# Reading a Nanobody Interface on Ribosomal Protein L6

The target is ribosomal protein L6 from the Terrabacteria group, possibly a single domain of it. The binder is a nanobody, a single antibody domain that reaches its target mainly through three loops, CDR1 to CDR3. The chemical problem is a mixed surface: a greasy helical patch surrounded by charged and polar residues. A good binder must cover the grease without stranding its own charges. Structures and binding effects alike are computed here, the effects from how a prediction model rated each interface; nothing was measured.

Target sequence: MSRIGKKPIEIPSGVTIDVKDNLVTVKGPKGEDSQLVSKNLKLEQNDNELNVIASENPTKIENQEHGLFRSLIANMVLGVTEGYQKNSSNRRNRI

Starting nanobody sequence: QVQLQESGGGLVQAGGSLRLSCAASGSIDGIAFTGWYRQAPGKLRELVAAIFSGGGTYYADSVKGRFTISRDNAKNTVYLQMNSLKAEDTAVYYCNANVVRGDDEYYYWGQGTQVTVSS

A model of the two together, with the target as the first chain:
Amino acid sequence: MSRIGKKPIEIPSGVTIDVKDNLVTVKGPKGEDSQLVSKNLKLEQNDNELNVIASENPTKIENQEHGLFRSLIANMVLGVTEGYQKNSSNRRNRI
Amino acid sequence: QVQLQESGGGLVQAGGSLRLSCAASGSIDGIAFTGWYRQAPGKLRELVAAIFSGGGTYYADSVKGRFTISRDNAKNTVYLQMNSLKAEDTAVYYCNANVVRGDDEYYYWGQGTQVTVSS
């Protein structure tokens, strides 16, 4: 299981997340974005957190995908709240 | 801080090839993966390919067998070789890097480079 992949994604106020057929849609004050997530992953949402769940015995490829897609969704949450910047970084506070 | 600079976009005929480059500079320790995304007008942004620090790769189904992602560690540059290009590949292509330092994650984006595939 990926160390990055198992980190919960904090859902700030003003952000909504919809999951349909592995398409994750994130909507916030700065816009809306979507990411198609590998069918090997499951998404679990509770009050203020989204978790990306890998299979019980993931392969090396599945572990890489676990970390990748978790990070992409977390970046979308930042993008729809704080914006994406060209030729610069978006920094995220610790979750 | 990490700066990402894309290059290599342009106009190409269908069936042709292009190679995109994403040069990383600055504090580049801790890059976990580098990815290429694309977005055409009126379409969703799409992850195209990614390369992990350990060398593993990911490809979207729409580009498997046509695109190859690779890395030159000496130049801190990630390449996307795009072969057998189709009109549907027309988009702005963005480079993105995920950097992990301890418990902190940082996300960096390039400015984008236009790829236009004519029929």
């Amino acid at each position: 299981m990926s160390r990055i992949g198992k980190k919960p994604i904090e859902i700030p106020s003003g952000v909504t997340i919809d999951v349909k057929d592995n398409l994750v849609t994130v909507k916030g004050p700065k816009g809306e974005d979507s990411q198609l997530v590998s069918k090997n992953l499951k998404l679990e949402q509770n009050d203020n957190e989204l978790n990306v769940i890998a299979s019980e015995n993931p392969t090396k490829i599945e572990n890489q995908e676990h970390g990748l897609f978790r990070s992409l969704i977390a970046n979308m949450v930042l993008g729809v709240t704080e914006g994406y910047q060209k030729n610069s970084s978006n920094r995220r506070n610790r979750i | 801080q990490v700066q990402l600079q894309e290059s290599g976009g342009g106009l190409v005929q269908a069936g042709g090839s292009l190679r995109l480059s994403c040069a990383a500079s600055g504090s580049i320790d801790g890059i976990a993966f580098t990815g290429w995304y694309r977005q055409a007008p009126g379409k969703l942004r799409e992850l195209v390919a990614a390369i992990f620090s350990g060398g593993g790769t990911y490809y979207a189904d729409s580009v498997k067998g046509r695109f190859t992602i690779s890395r030159d560690n000496a130049k801190n540059t990630v390449y996307l070789q795009m072969n057998s290009l189709k009109a549907e590949d027309t988009a702005v292509y963005y480079c993105n890097a995920n950097v992990v330092r301890g418990d902190d994650e940082y996300y960096y984006w390039g400015q984008g480079t236009q790829v236009t595939v004519s029929s």

Residues are numbered sequentially along each chain. In the starting model, binder F33, L47 and F52 cover target L68, with L72 and Q64 close by. Binder R45 forms a salt bridge with target D33, while D104 and E105 in CDR3 pair with target R94 and R70. This is the first baseline.

## A32V + Y107K

The predicted effect of A32V + Y107K on binding is strongly unfavorable, so the baseline stays. A32, in CDR1, has no lasting contact with the target. Y107, in CDR3, rests against target S71, N75, L78 and R92, and its backbone pairs with that of N90. The model finds no reliable placement for the double variant, so there are no new contacts to interpret. One plausible factor is that K107 brings positive charge close to target R92, but A32V came along and the two can't be separated.

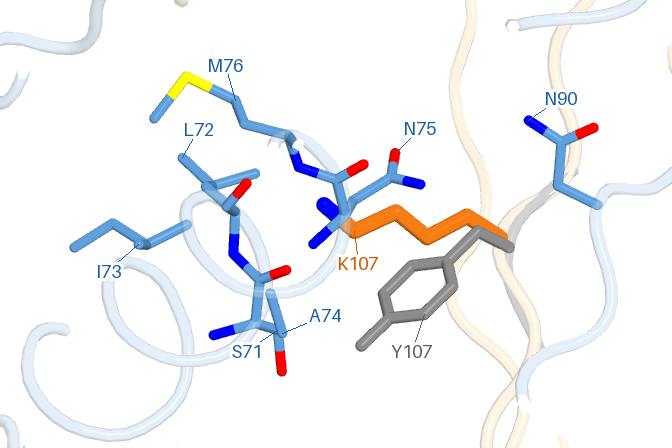
Y107K in close-up, laid onto the earlier design's pose, with the old side chain gray, the new one orange and target residues including S71, N75 and N90 blue. These views use one predicted model apiece and draw its polar contacts as dashes; the text goes by what most predictions agree on, which may be fewer bonds.

## G56P

Modelled for binding to the target, the G56P variant binds less strongly than the baseline, which is kept. G56 sits in CDR2 and only grazes target Q64. Proline makes fuller contact with Q64, yet two hydrogen bonds vanish elsewhere: the backbone pairing of Y107 with target N90, and the bond from W109 to target N75. Proline's rigidity may disturb the loop, though the contacts don't show how that would reach these distant bonds.

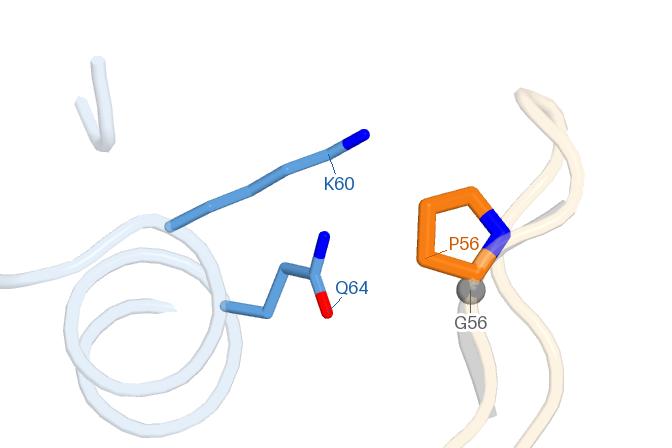
G56P in close-up, with target residues K60 and Q64.

## F52L

As I read the prediction, F52L is a loss for binding, and the baseline is unchanged. F52, in CDR2, lies against target Q64 and L68. Leucine touches the same two residues, but it is smaller and lacks the aromatic ring, so it probably fills the space less well. Contacts also disappear in CDR3: the G102 backbone bond to target R3, the packing of D104 against R94, and the Y107 backbone pairing with N90.

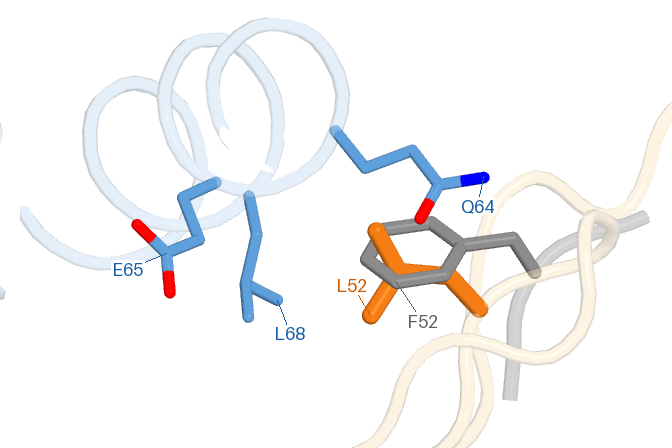
F52L in close-up, with target residues Q64, E65 and L68.

## Y58M + V100S

The Y58M + V100S variant's predicted binding underperforms the baseline, and neither mutation is kept. In CDR2, Y58 covers target L68 and F69; M58 leans on E65 instead. In CDR3, V100 sits against target I4, which S100 just brushes. Binder N98 gains a hydrogen bond to S71, but A50 loses L68 and D104 loses its packing on R94. Small, polar serine is likely a poorer partner for greasy I4, though the shares of the two mutations remain unknown.

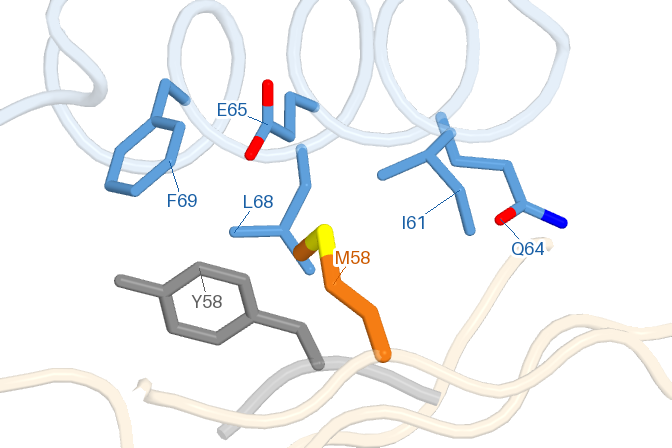
Y58M in close-up, with target residues I61, Q64, E65, L68 and F69.

## G56P + Y58R

In silico, the affinity of the G56P + Y58R variant declines sharply relative to the baseline, which carries on. Before the change, G56 grazes target Q64 and Y58 covers L68 and F69. Afterward the model offers no trustworthy placement for either residue. G56P was already predicted to weaken binding alone, so it may contribute here, but without a dependable pose the contacts can't explain the larger drop or assign a share to Y58R.

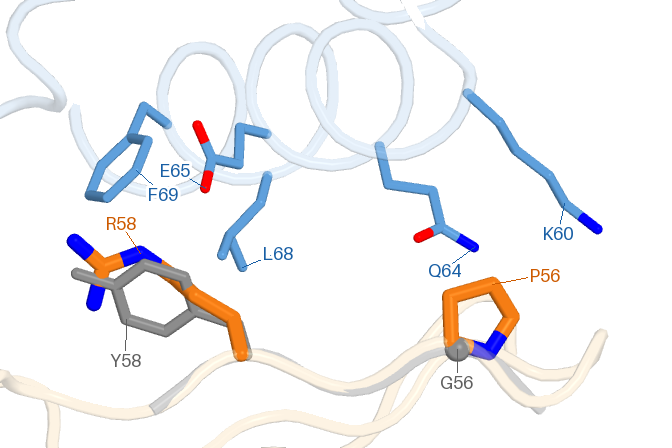
G56P and Y58R in close-up, laid onto the earlier design's pose, with target residues K60, Q64, E65, L68 and F69.

## Y108H

The predicted effect of Y108H on binding is essentially null, and the baseline keeps its tyrosine. Y108, in CDR3, rests on target S88 and S89. Histidine holds no lasting contact with either. Since losing both contacts changes so little, they probably contribute little to the predicted binding.

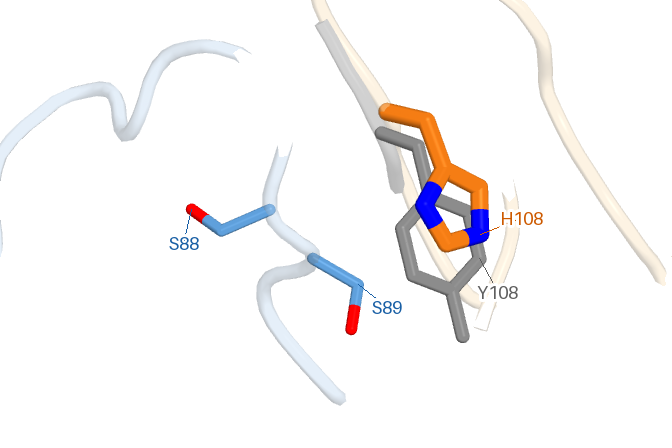
Y108H in close-up, with target residues S88 and S89.

## G102H + Y107M

Modelled for binding to the target, the G102H + Y107M variant binds more strongly than the baseline. Both mutations are carried forward, and this design becomes the new baseline.

The binder shifts on the target. G102 gives up its backbone bond to target R3, and H102 makes only slight contact there. M107 still touches S71 and N75, but now reaches L72 and I95 as well, and its backbone pairs with N93 instead of N90. Nearby, E105 gains packing and a backbone pairing with I95, and binder L4 gains a backbone bond to N90. The costs are R45's packing on Y84, D103's backbone bond to K7 and D104's packing on R94. Flexible, nonpolar methionine plausibly suits L72 and I95, but the gain belongs to the pair.

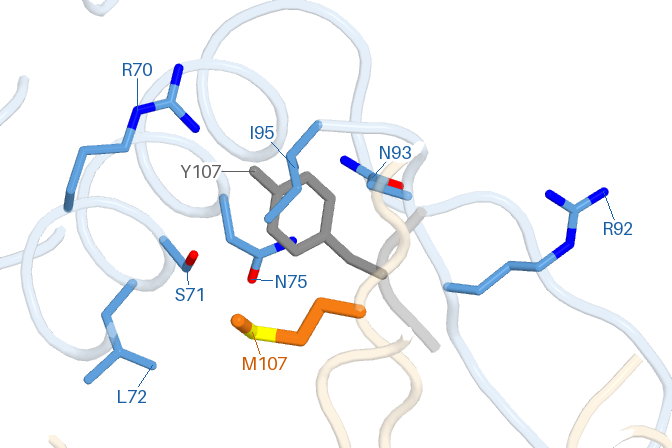
Y107M in close-up, with target residues R70, S71, L72, N75, R92, N93 and I95.

## N98L

As I read the prediction, N98L is a gain for binding, and it joins the baseline. N98, in CDR3, lightly touches target S71 and I95; L98 presses firmly against both. Replacing a polar side chain with a greasy one next to I95 is the likely benefit.

The surroundings rearrange too. D104 regains packing on R94, and E105 exchanges its salt bridge with R70 for one with K7. Y58 loses L68, and V100 loses its firm contact with I4.

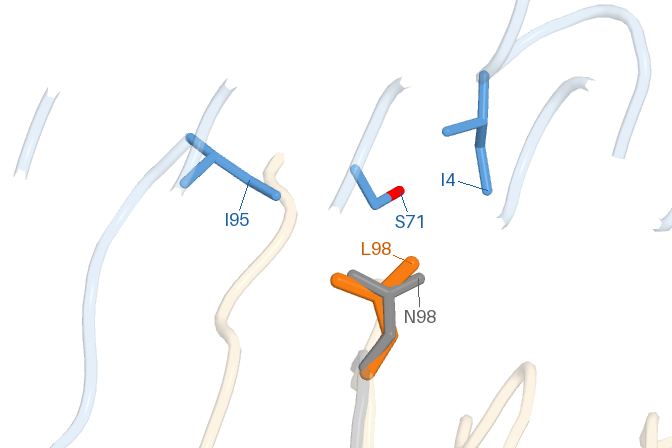
N98L in close-up, with target residues I4, S71 and I95.

## F52W + G56N

The F52W + G56N variant's predicted binding underperforms the baseline, so both mutations are dropped. In the current baseline, F52 covers target M1, Q64 and L68. The larger W52 keeps Q64 and L68 but loses M1. N56 makes a hydrogen bond to Q64, where G56 made only slight contact, and Y58 loses F69. The added polar bond evidently doesn't compensate; tryptophan may simply be too bulky here, though the pairing leaves that unproven.

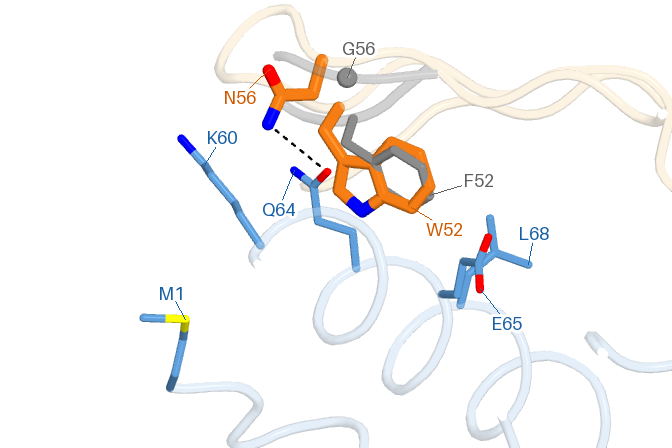
F52W and G56N in close-up, with target residues M1, K60, Q64, E65 and L68.

## Y106D + M107Y

In silico, the affinity of the Y106D + M107Y variant falls far below that of the baseline, which stands. Y106 packs against target R94, whereas D106 only skims S88 and S89. M107 touches S71, L72 and N75 and pairs its backbone with N93. Y107 keeps S71 and N75, and its side chain bonds to the backbone of S71, but L72 and the N93 pairing are gone.

The pose shifts, and D104 loses both its packing and its salt bridge with R94, while L98 loses S71. Y58 regains L68 and E105 regains its salt bridge with R70. Losing the charge pairing at R94 probably hurts, but neither mutation can be blamed alone.

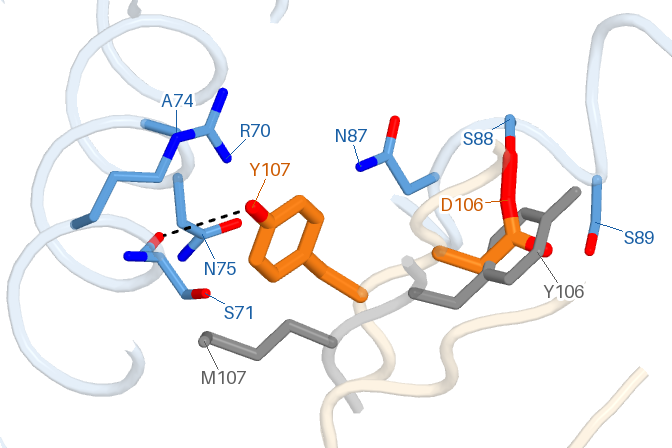
Y106D and M107Y in close-up, with target residues R70, S71, A74, N75, N87, S88 and S89.

## F52Y

The predicted effect of F52Y on binding is unfavorable, and F52 remains in the baseline. Tyrosine retains target Q64 and L68, and its side chain gains a hydrogen bond to the backbone of Q64. It loses M1, however, and D104 loses its packing on R94. The extra hydroxyl makes the ring more polar, which may suit this largely greasy contact less well.

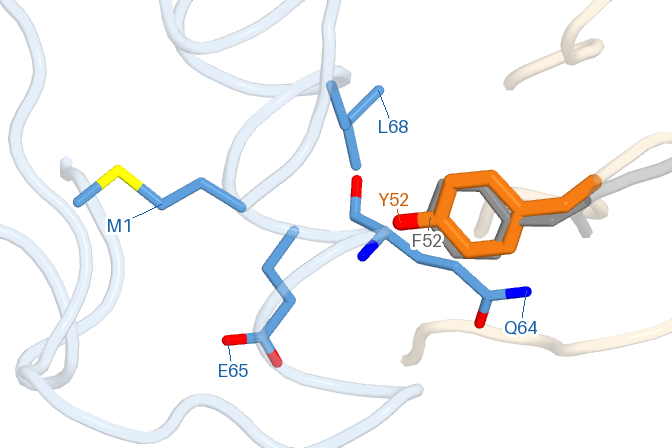
F52Y in close-up, with target residues M1, Q64, E65 and L68.

## A50K + D103R

Modelled for binding to the target, the A50K + D103R variant binds far less strongly than the baseline, so neither mutation is adopted. A50, in CDR2, fits against target L68, and D103, in CDR3, lightly touches R3 and K7. The variant has no dependable pose. Charge offers a plausible reason: K50 would face greasy L68, and R103 would put a positive charge near two others. The separate effects are unknown.

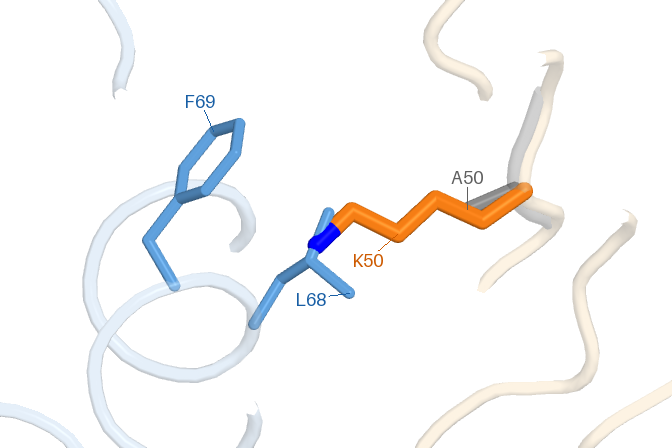
A50K in close-up, laid onto the earlier design's pose, with target residues L68 and F69.

## V100P + Y106V

As I read the prediction, V100P + Y106V is a loss for binding, and the baseline holds. V100 has slight contact with target R3 and I4; P100 keeps only a trace of I4. Y106 packs on R94, while V106 moves to R92. E105 trades its salt bridge with K7 for one with R70. Valine is smaller than tyrosine and has no ring, so it may cover the arginine-rich edge less well, but the two mutations aren't separated.

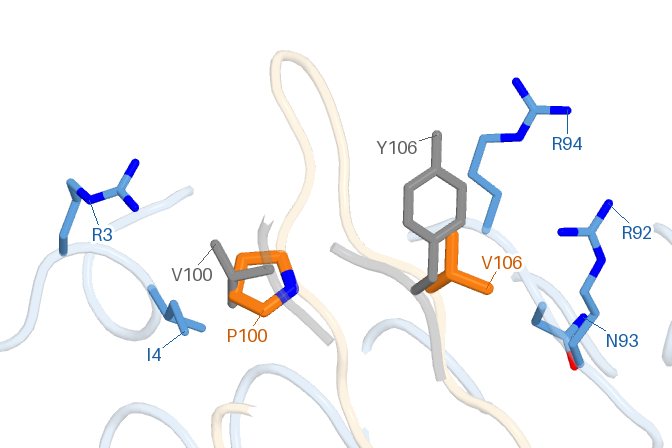
V100P and Y106V in close-up, with target residues R3, I4, R92, N93 and R94.

## G54D + Y58R

The G54D + Y58R variant's predicted binding outperforms the baseline. Both mutations are carried forward into a new baseline.

In CDR2, G54 makes a backbone bond to target K60. D54 forms a salt bridge with K60 and a hydrogen bond to Q64. Y58 touches E65 and F69; R58 packs on I61 and E65 and forms a salt bridge with E65. Each new charge meets its opposite, which likely favors binding, although the pair shares the credit. Elsewhere, R45 gains a hydrogen bond to Q35 and M107 regains I95, while L44 loses S34.

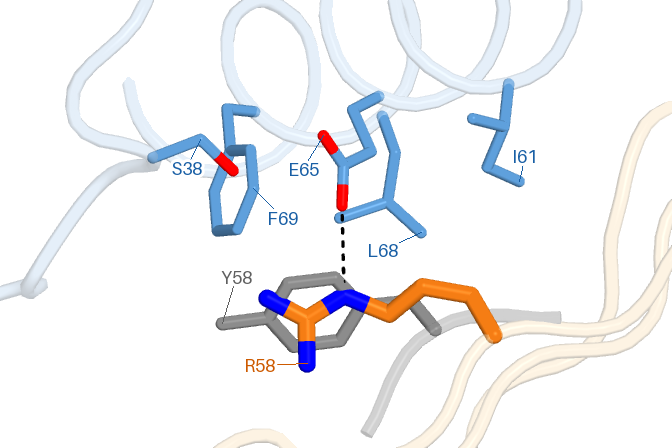
Y58R in close-up, with target residues S38, I61, E65, L68 and F69.

## F33P

In silico, the affinity of the F33P variant declines sharply relative to the baseline, which is retained. F33, in CDR1, covers target L68 and S71. P33 has no lasting contact with the target, and the pose shifts. L47 loses L68 and F69, and L98 loses I4. Removing a large aromatic side chain probably uncovers part of the greasy patch.

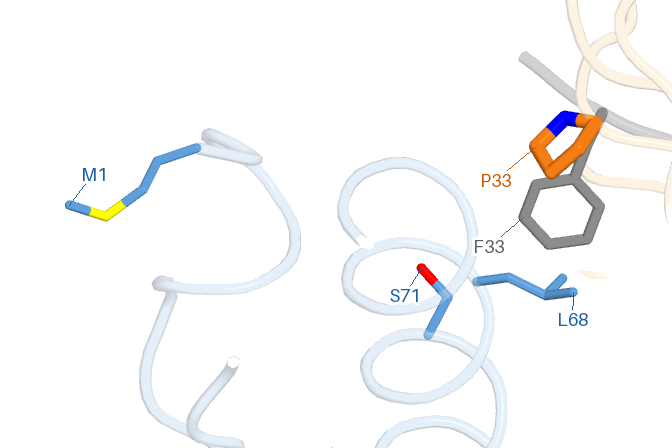
F33P in close-up, with target residues M1, L68 and S71.

## M107F

The predicted effect of M107F on binding is strongly unfavorable, and M107 stays. Phenylalanine keeps every contact methionine had: S71, L72, N75, I95 and the backbone pairing with N93. The losses lie elsewhere: R45's bond to Q35, R58's packing on I61 and D104's packing on R94. A rigid ring may be tolerated less well than a flexible chain, but the local contacts don't explain so large a drop.

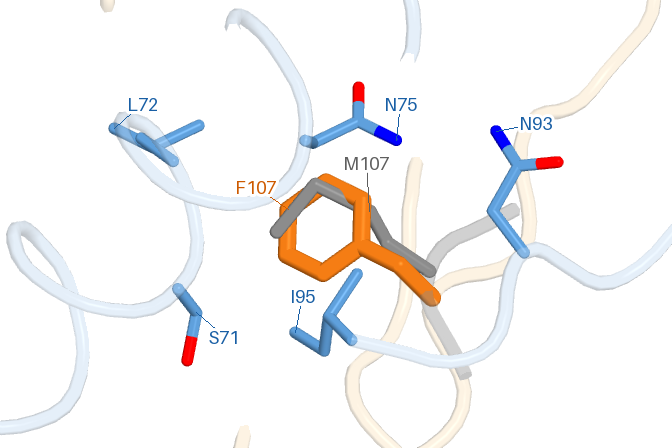
M107F in close-up, with target residues S71, L72, N75, N93 and I95.

## The overall best design

The best design carries G102H, Y107M, N98L, G54D and Y58R, and is predicted to bind far better than the starting nanobody.

Best nanobody sequence: QVQLQESGGGLVQAGGSLRLSCAASGSIDGIAFTGWYRQAPGKLRELVAAIFSDGGTRYADSVKGRFTISRDNAKNTVYLQMNSLKAEDTAVYYCNALVVRHDDEYMYWGQGTQVTVSS

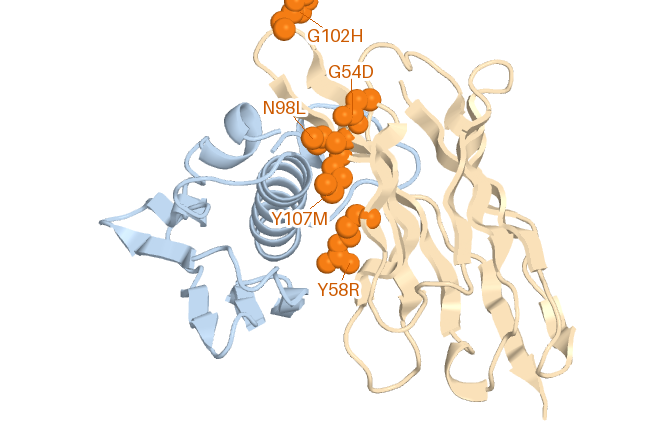
The whole complex, with the target pale blue, the binder pale orange and the side chains that differ from the start shown as orange spheres.

## What this target wants from a binder

The predictions favor a greasy center with matched charges around it. Over target L68, keep aromatic F33 and F52. Proline at 33 was predicted to be very costly, and leucine and tyrosine at 52 each weakened binding; tryptophan did too, alongside G56N. Near S71 and I95, L98 is favored over asparagine. At 107, methionine is the best choice seen, although its arrival was coupled to G102H. Phenylalanine fared far worse there, as did lysine and tyrosine in paired changes.

Around the rim, the predictions favor D54 facing K60 and R58 facing E65, as a pair. R58 failed alongside G56P, so its value may depend on its neighbors. It also seems sensible to preserve R45 opposite D33, D104 opposite R94 and E105 opposite K7, though none of these was mutated directly.

Avoid proline at 56, and be wary of adding positive charge near R3, K7 or R92. Position 108 looks tolerant, since histidine changed little. Above all, don't judge a mutation by its new contacts alone: an added hydrogen bond at 52 didn't rescue binding, and M107F kept its local contacts yet was predicted to fare far worse.